# Minibinder variants against a bacterial formyl transferase N-terminal domain-containing protein

The target was a bacterial formyl transferase N-terminal domain-containing protein.

Target sequence: MKKLAILYSEYSPVIDAIICQLEDIVDVDCFTNLPENYQIYDLVVSVNYRGEENIKLLKCHHSLLPSFNSDEPVKDAFLAGVKVTGITVYFTKPERIIAQYPLFIPNDAHFEDIEKQLCYLEQVIYPIVIEKLLKNEAFDLRNISNCGGCRGCSH

Starting binder sequence: SPFVEMLKSKEGFEQYLEIQRKEYRKFLEENIGDPELVEEMMEAMDEMNEELLKTFVKLLALLERRAQ

Computed backbone of the complex, before any changes:
């Protein structure tokens, strides 16, 4: 049975969404600090984890990377007035985008509604990506925002 | 917000995804001059939306368990 470690700093419903998606197929352990034996895990993922670790982590960022690669990506995107933002799921070492999903920002959007939408999208997208990675499944979650001029790019 | 109400049912989430799909196609067509690339990107979004809907149904079941 595959083993997943979730590193987090604060409780998030994303943690429950991941556990719910994987409950019957993966052993999931949650930590507020990187465990010394982290290498027994097939995948180590971050949910709002603020610690800096020198290991390969999967992360979910609330923008379409490389745009708004900052500590407050939702705020920065909203204040910049972009028409589209989204979710990026990526590895840290080496940095590699695994999946992206766009969120269209309507002209009359309230900041709090955009935050809520990204949180719900994370609860759906992140568990899917984690499951597919743990199963070594090929998946076609193409990087929609980064496929400029290169057919069949995958990240 | 209308978004919050859409997240209360499978049917609402389907409508939400369709709204996002329509806006995304419009955005792509306005900014990308290659129709084959637009369709390729829309196919990728359609595949992802199918997976999102399945996972959303599981999330609704989780939320219902917690309400009990």
């Amino acid at each position: 049975m595959k083993k997943l470690a979730i590193l987090y700093s604060e409780y998030s419903p994303v943690i429950d969404a991941i556990i719910c998606q994987l409950e019957d197929i993966v052993d999931v352990d949650c930590f507020t600090n990187l465990p010394e034996n982290y290498q027994i895990y097939d995948l180590v993922v971050s949910v709002n984890y603020r610690g800096e670790e020198n290991i390969k982590l999967l992360k979910c960022h609330h923008s379409l990377l490389p745009s708004f690669n900052s500590d407050e990506p939702v705020k920065d995107a909203f204040l910049a007035g972009v028409k589209v933002t989204g979710i990026t799921v990526y590895f840290t070492k080496p940095e590699r985008i695994i999946a992206q999903y766009p969120l269209f920002i309507p002209n009359d959007a309230h900041f709090e509604d955009i935050e809520k939408q990204l949180c719900y999208l994370e609860q759906v997208i992140y568990p899917i990506v984690i499951e597919k990675l743990l199963k070594n499944e090929a998946f076609d979650l193409r990087n929609i925002s980064n496929c400029g001029g290169c057919r069949g790019c995958s990240h | 917000s209308p978004f919050v109400e859409m997240l209360k049912s499978k049917e609402g989430f389907e409508q939400y995804l369709e709204i996002q799909r329509k806006e995304y196609r419009k955005f792509l067509e306005e900014n990308i001059g290659d129709p084959e690339l637009v369709e390729e990107m829309m196919e990728a979004m359609d595949e992802m939306n199918e997976e999102l809907l399945k996972t959303f149904v599981k999330l609704l079941a989780l939320l219902e368990r917690r309400a009990q």

All structures and binding outcomes here were computed predictions, not measurements.

Variant 1. Phe3Pro and Leu62Pro changed the binder's first and third helices together. The starting design, which served as parent, had no reliable placement on the target, so its contacts were unknown. The modelled interaction got weaker, and the placement stayed uncertain. Proline lacks the backbone NH used in helical hydrogen bonds and may have disturbed the fold, though the two mutations were not tested separately.

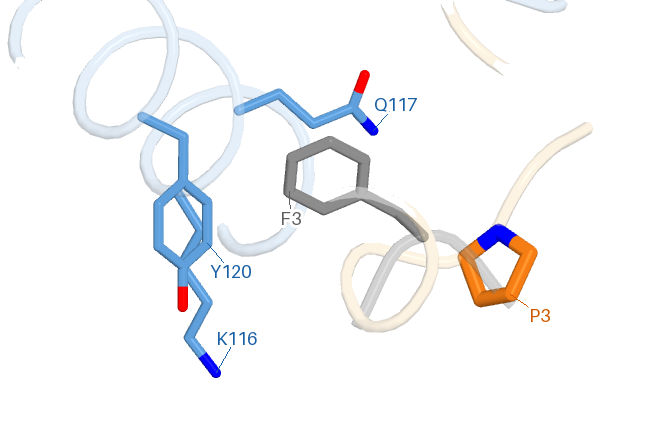
Phe3Pro, with the old side chain in gray, the new one in orange, and target Lys116, Gln117 and Tyr120 in blue. In every panel, a dashed line is a polar contact in that particular model; the text counts only contacts that most of the models share.

Variant 2. Asn49Tyr replaced a small amide in helix 3, whose partners were unknown, with a large aromatic ring. Predicted binding weakened. The ring may have been too bulky, but there was no dependable pose to confirm this.

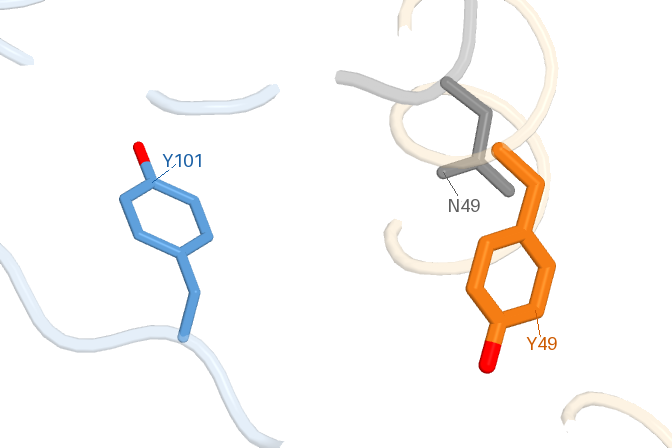
Asn49Tyr beside target Tyr101.

Variant 3. Leu59Ser put a small polar side chain at another helix 3 position with no assigned contacts. The result was a weaker modelled interaction, again without a settled pose. Losing leucine's hydrophobic bulk was a plausible cause.

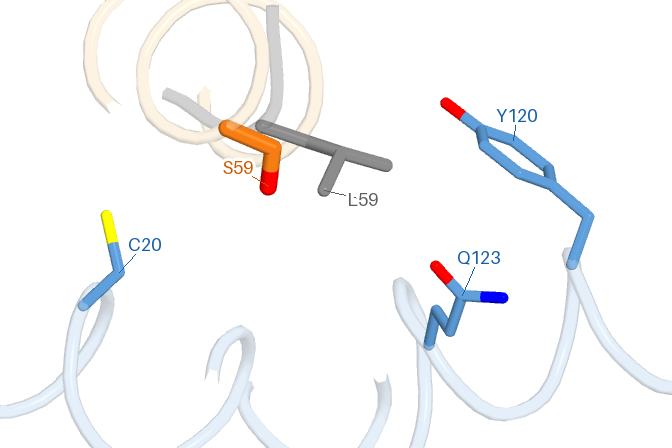
Leu59Ser with target Cys20, Tyr120 and Gln123.

Variant 4. Arg65Glu reversed a charge near the end of helix 3, where the arginine's contacts were undefined. The modelled interaction stayed about the same, and the parent was kept. Glu65 made no consistent contact with the target, which may explain why its charge mattered little.

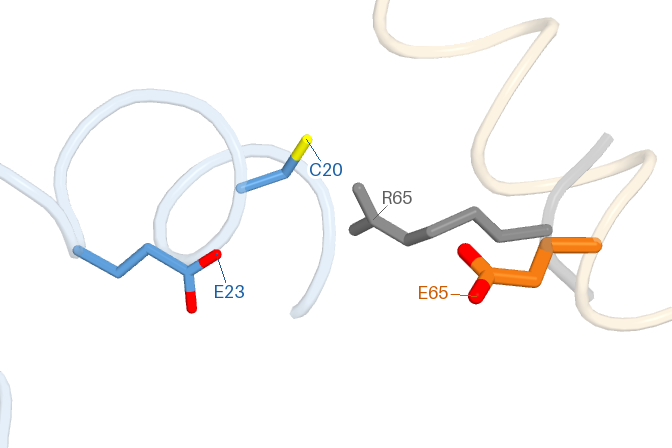
Arg65Glu with target Cys20 and Glu23.

Variant 5. Leu59Ala trimmed the leucine, its partners still unknown, to a methyl group. Predicted binding fell, and the pose remained unresolved. Since alanine suits helices well, the similar outcomes with alanine and serine pointed to lost side-chain bulk more than to a weakened helix.

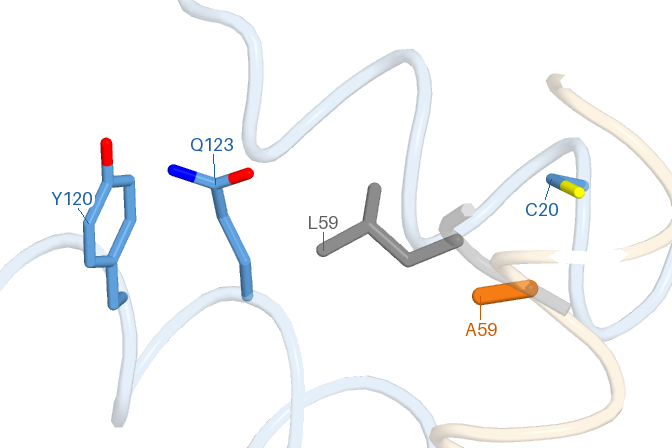
Leu59Ala with target Cys20, Tyr120 and Gln123.

Variant 6. Gln20Leu exchanged a polar helix 2 residue of undetermined contacts for a hydrophobic one. This weakened the modelled interaction. The variant could not be placed reliably either, so contacts offered no explanation.

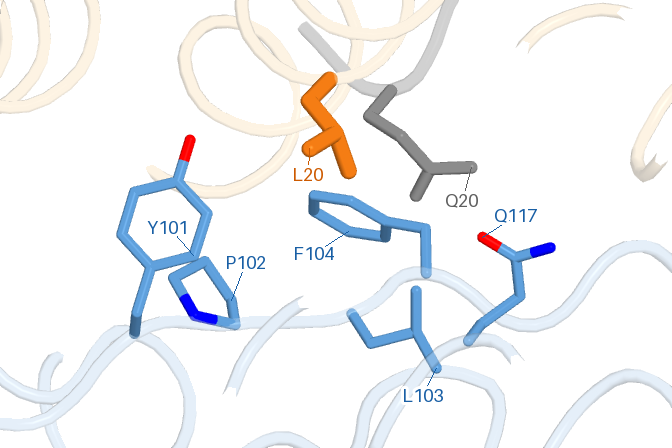
Gln20Leu with target Tyr101, Pro102, Leu103, Phe104 and Gln117.

Variant 7. Leu62Ile moved a side-chain branch closer to the backbone in helix 3, at a position with no established partners. The modelled interaction came out weaker, with no trustworthy pose. Isoleucine, like the proline tried here earlier, favors helices less than leucine does, which may have contributed.

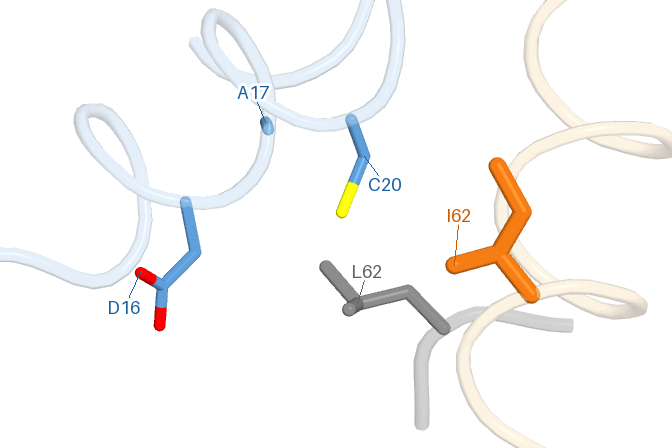
Leu62Ile with target Asp16, Ala17 and Cys20.

Variant 8. Glu51Ile replaced an acidic helix 3 residue, whose contacts were also unknown, with a branched hydrophobic one. Binding was predicted to be weaker. The pose stayed uncertain, leaving lost charge and poorer helix formation as possible reasons.

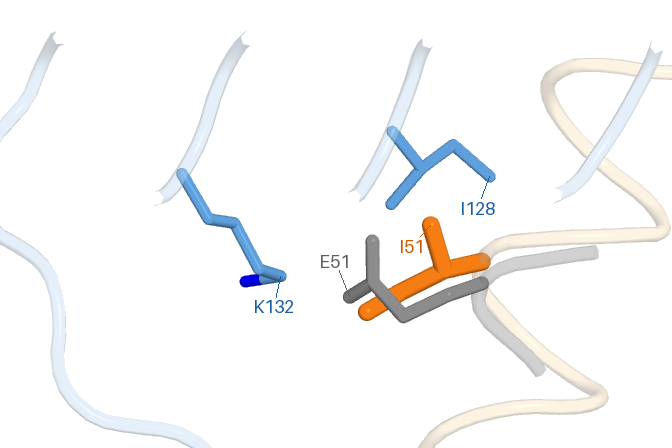
Glu51Ile with target Ile128 and Lys132.

Variant 9. Ser1Ala and Glu23Val removed a hydroxyl at the binder's N-terminus and a charge in helix 2. Neither original residue had defined contacts. Together the mutations weakened the modelled interaction, and without a reliable pose or single mutants the cause could not be traced.

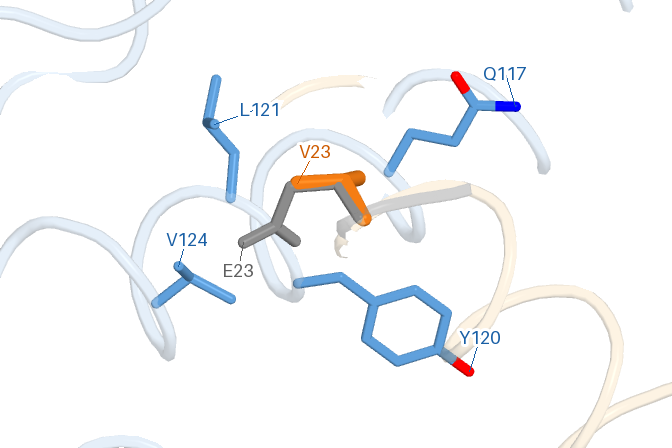
Glu23Val, with the old binder laid onto the new pose, near target Gln117, Tyr120, Leu121 and Val124.

Variant 10. Leu52Met put a longer, unbranched hydrophobic side chain in helix 3, where the leucine's partners were unknown. The modelled interaction became far stronger, and this variant became the parent. In the now well-defined pose, Met52 nestled against target Tyr101, Val124, Ile125 and Ile128. Methionine's reach and flexibility probably let it fit this hydrophobic patch better than the forked leucine could.

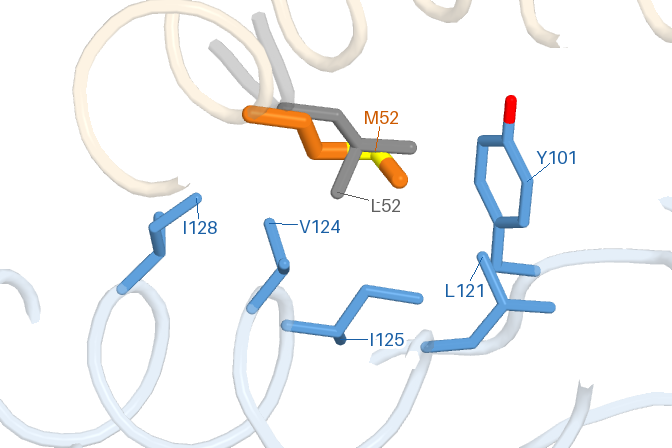
Leu52Met with target Tyr101, Leu121, Val124, Ile125 and Ile128.

Variant 11. Arg66Lys altered a residue near the end of helix 3 that lay against target Asp16 and formed a salt bridge with it. Predicted binding was essentially unchanged, so the parent stayed. Lys66 kept the salt bridge but not the packing, while binder Leu62 came against Asp16 and binder Asn49 lost its packing with target Tyr101. Either positive side chain seemed adequate opposite the aspartate.

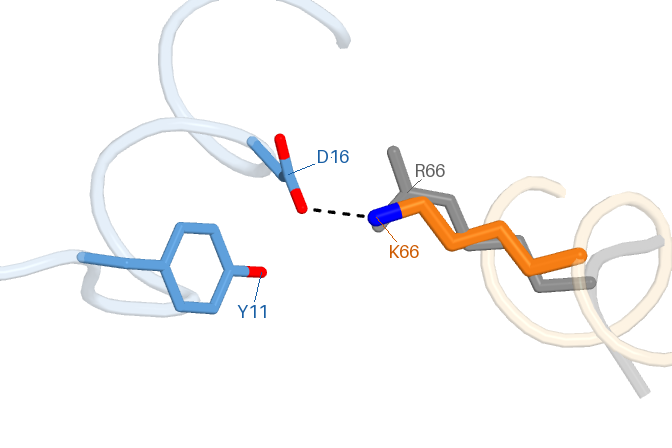
Arg66Lys with target Tyr11 and Asp16.

Variant 12. Phe3Tyr in helix 1 was combined with Leu63Lys in helix 3. Phe3 had rested on target Gln117, whereas Leu63 had no persistent target contact. The pair strengthened the modelled interaction and was carried forward. Tyr3 touched target Pro106 as well as Gln117, and Lys63 only grazed target Tyr120 and Gln123. The added packing or the replacement of a probably exposed leucine with a charged residue could have helped, but neither mutation was tested alone.

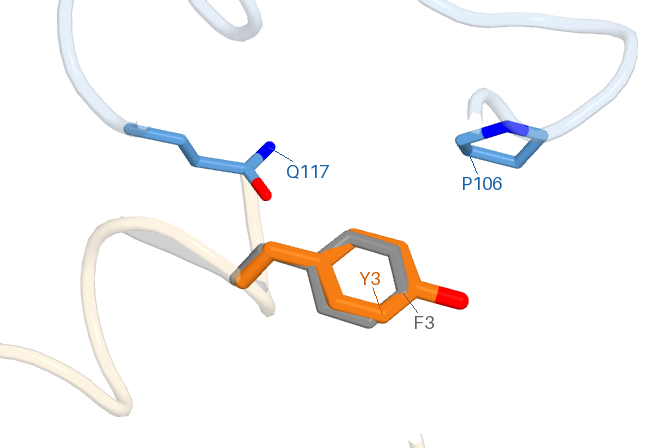
Phe3Tyr with target Pro106 and Gln117.

Variant 13. Phe56His put a smaller, polar ring in place of a helix 3 phenylalanine that contacted target Val124. The modelled interaction got stronger, making this the new parent. His56 lay against target Tyr120 and hydrogen-bonded to it, and binder Phe13 and Leu59 also gained packing on that tyrosine. Histidine probably suited the site because it offered tyrosine both a ring surface and a polar partner.

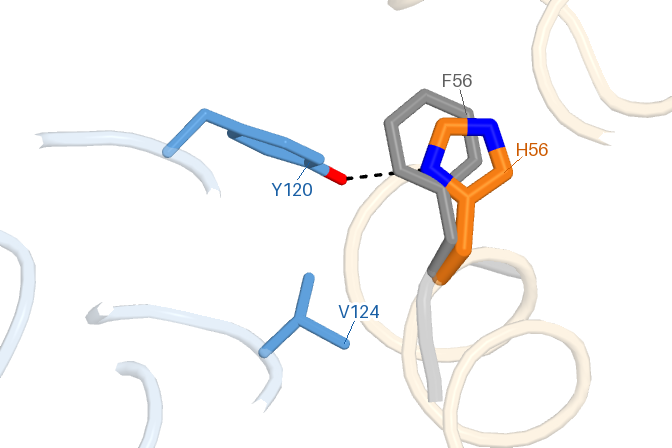
Phe56His with target Tyr120 and Val124.

Variant 14. Thr55Val swapped a hydroxyl for a methyl group in helix 3. The threonine had hydrogen-bonded to target Gln21 and packed against Gln21, Val124 and Ile128. Little changed in predicted binding, and the mutation was not kept. Val55 retained only the hydrophobic contacts, binder Lys58 formed a hydrogen bond to Gln21, and binder Tyr3 lost its packing on target Gln117. The new bond may have offset the lost one.

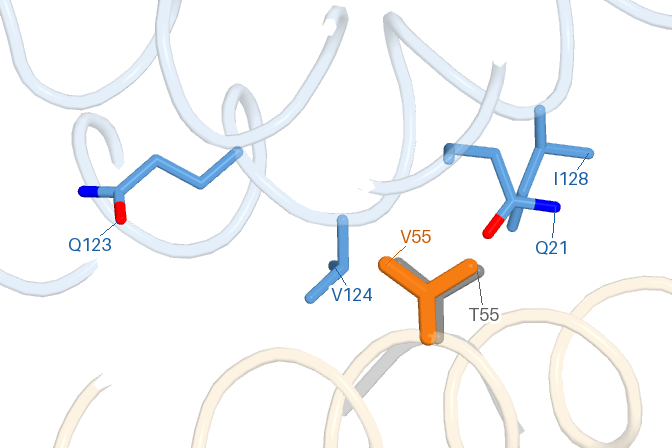
Thr55Val with target Gln21, Gln123, Val124 and Ile128.

Variant 15. Gln20Leu was tried again, now in a parent where Gln20 hydrogen-bonded to the backbone of target Phe104. The modelled interaction held about level, and the glutamine stayed. Leu20 gave up the bond and leaned on target Tyr101 and Leu103, apparently an even trade. The contrast with variant 6 suggested that this mutation's effect depended on the rest of the binder.

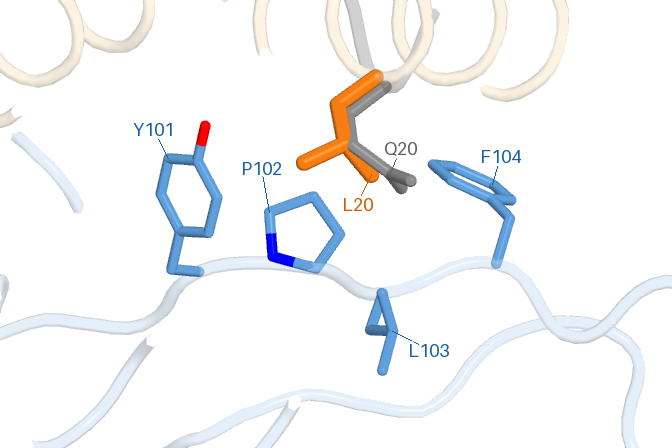
Gln20Leu with target Tyr101, Pro102, Leu103 and Phe104.

Variant 16. Tyr3Leu removed the helix 1 ring that, in this parent, sat against target Gln117. There was no appreciable change in predicted binding, and the parent was retained. Leu3 made the same contact, so an aromatic ring appeared unnecessary here.

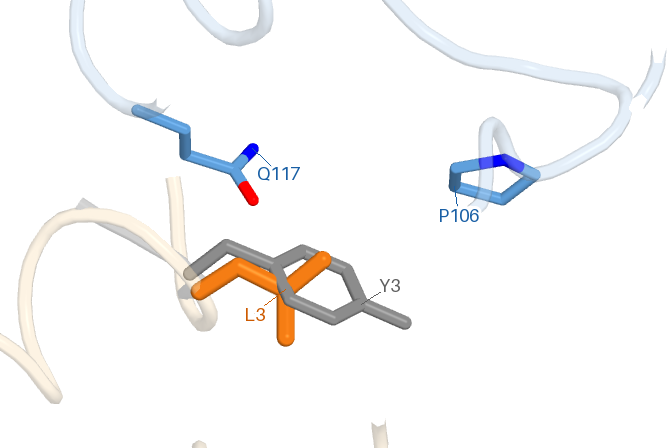
Tyr3Leu with target Pro106 and Gln117.

Variant 17. Thr55Val and Arg66Lys were combined, altering the threonine that touched target Gln21, Val124 and Ile128 and the arginine paired with target Asp16. The modelled interaction was about as strong as the parent's, and neither mutation was adopted. Val55 kept the hydrophobic contacts, Lys66 kept the salt bridge, and binder Lys58 again hydrogen-bonded to Gln21. As in the single mutants, the main interactions seemed to be preserved or replaced.

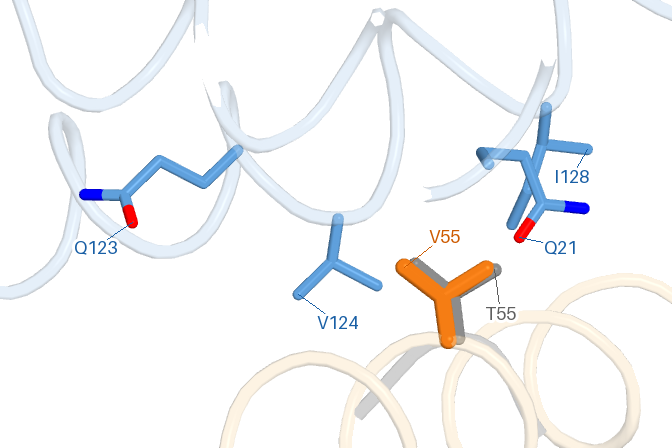
Thr55Val in the double mutant, with target Gln21, Gln123, Val124 and Ile128.

Variant 18. Phe13Leu shortened a helix 2 residue whose ring lay against target Tyr120. The modelled interaction got weaker, so the phenylalanine stayed. Leu13 had no lasting target contact, and binder Leu7 lost its packing on target Gln117. Binder Tyr24 and Phe27 left target Phe104 and gained contacts with target Val84 and Lys83, respectively, while binder Met48 gained one with target Ile125. The spread of these changes suggested that the ring helped seat the first two helices.

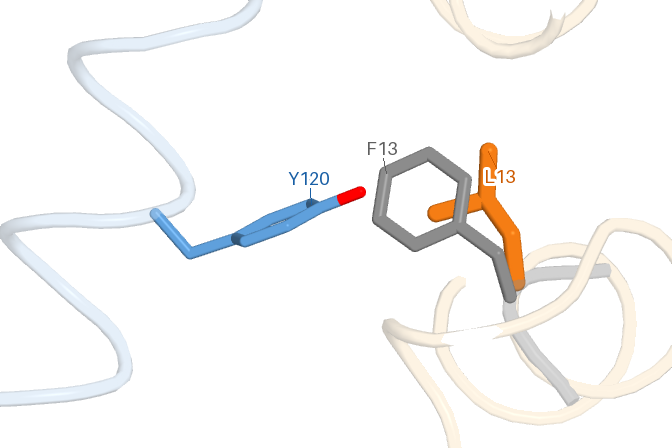
Phe13Leu beside target Tyr120.

The best design overall was variant 13, which carried Phe3Tyr, Leu52Met, Phe56His and Leu63Lys. Its interface was confidently predicted, and its modelled interaction was far stronger than the starting design's.

Final binder sequence: SPYVEMLKSKEGFEQYLEIQRKEYRKFLEENIGDPELVEEMMEAMDEMNEEMLKTHVKLLALKERRAQ

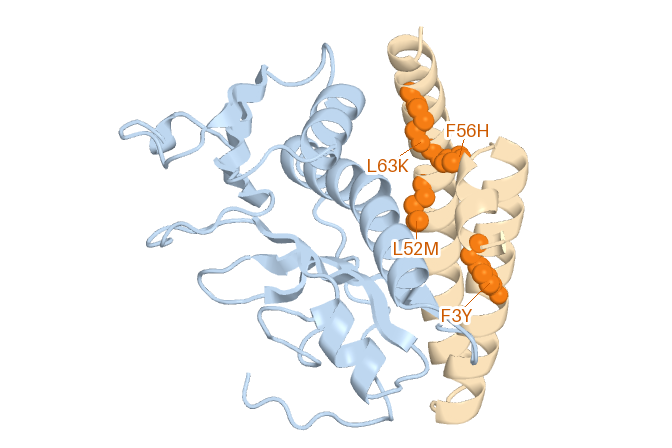
The final complex, with the target in pale blue, the binder in pale orange, and side chains that differ from the start as orange spheres.

The predictions favored, above all, a flexible hydrophobic methionine at binder position 52, facing target Tyr101, Val124, Ile125 and Ile128. They also favored surrounding target Tyr120 with a hydrogen-bonding histidine at position 56, an aromatic ring at 13 and a leucine-sized side chain at 59. In the final model, binder Asn49 hydrogen-bonded to target Tyr101, and binder Tyr24 and Phe27 covered target Phe104.

Other binder positions were more permissive once the pose was defined: tyrosine or leucine at 3, glutamine or leucine at 20, threonine or valine at 55, and arginine or lysine at 66, opposite target Asp16. The predictions disfavored shrinking Phe13 to leucine. On the less certain evidence of the starting design, they also disfavored small residues at 59, tyrosine at 49, isoleucine at 51 or 62, the paired prolines at 3 and 62, and Ser1Ala combined with Glu23Val.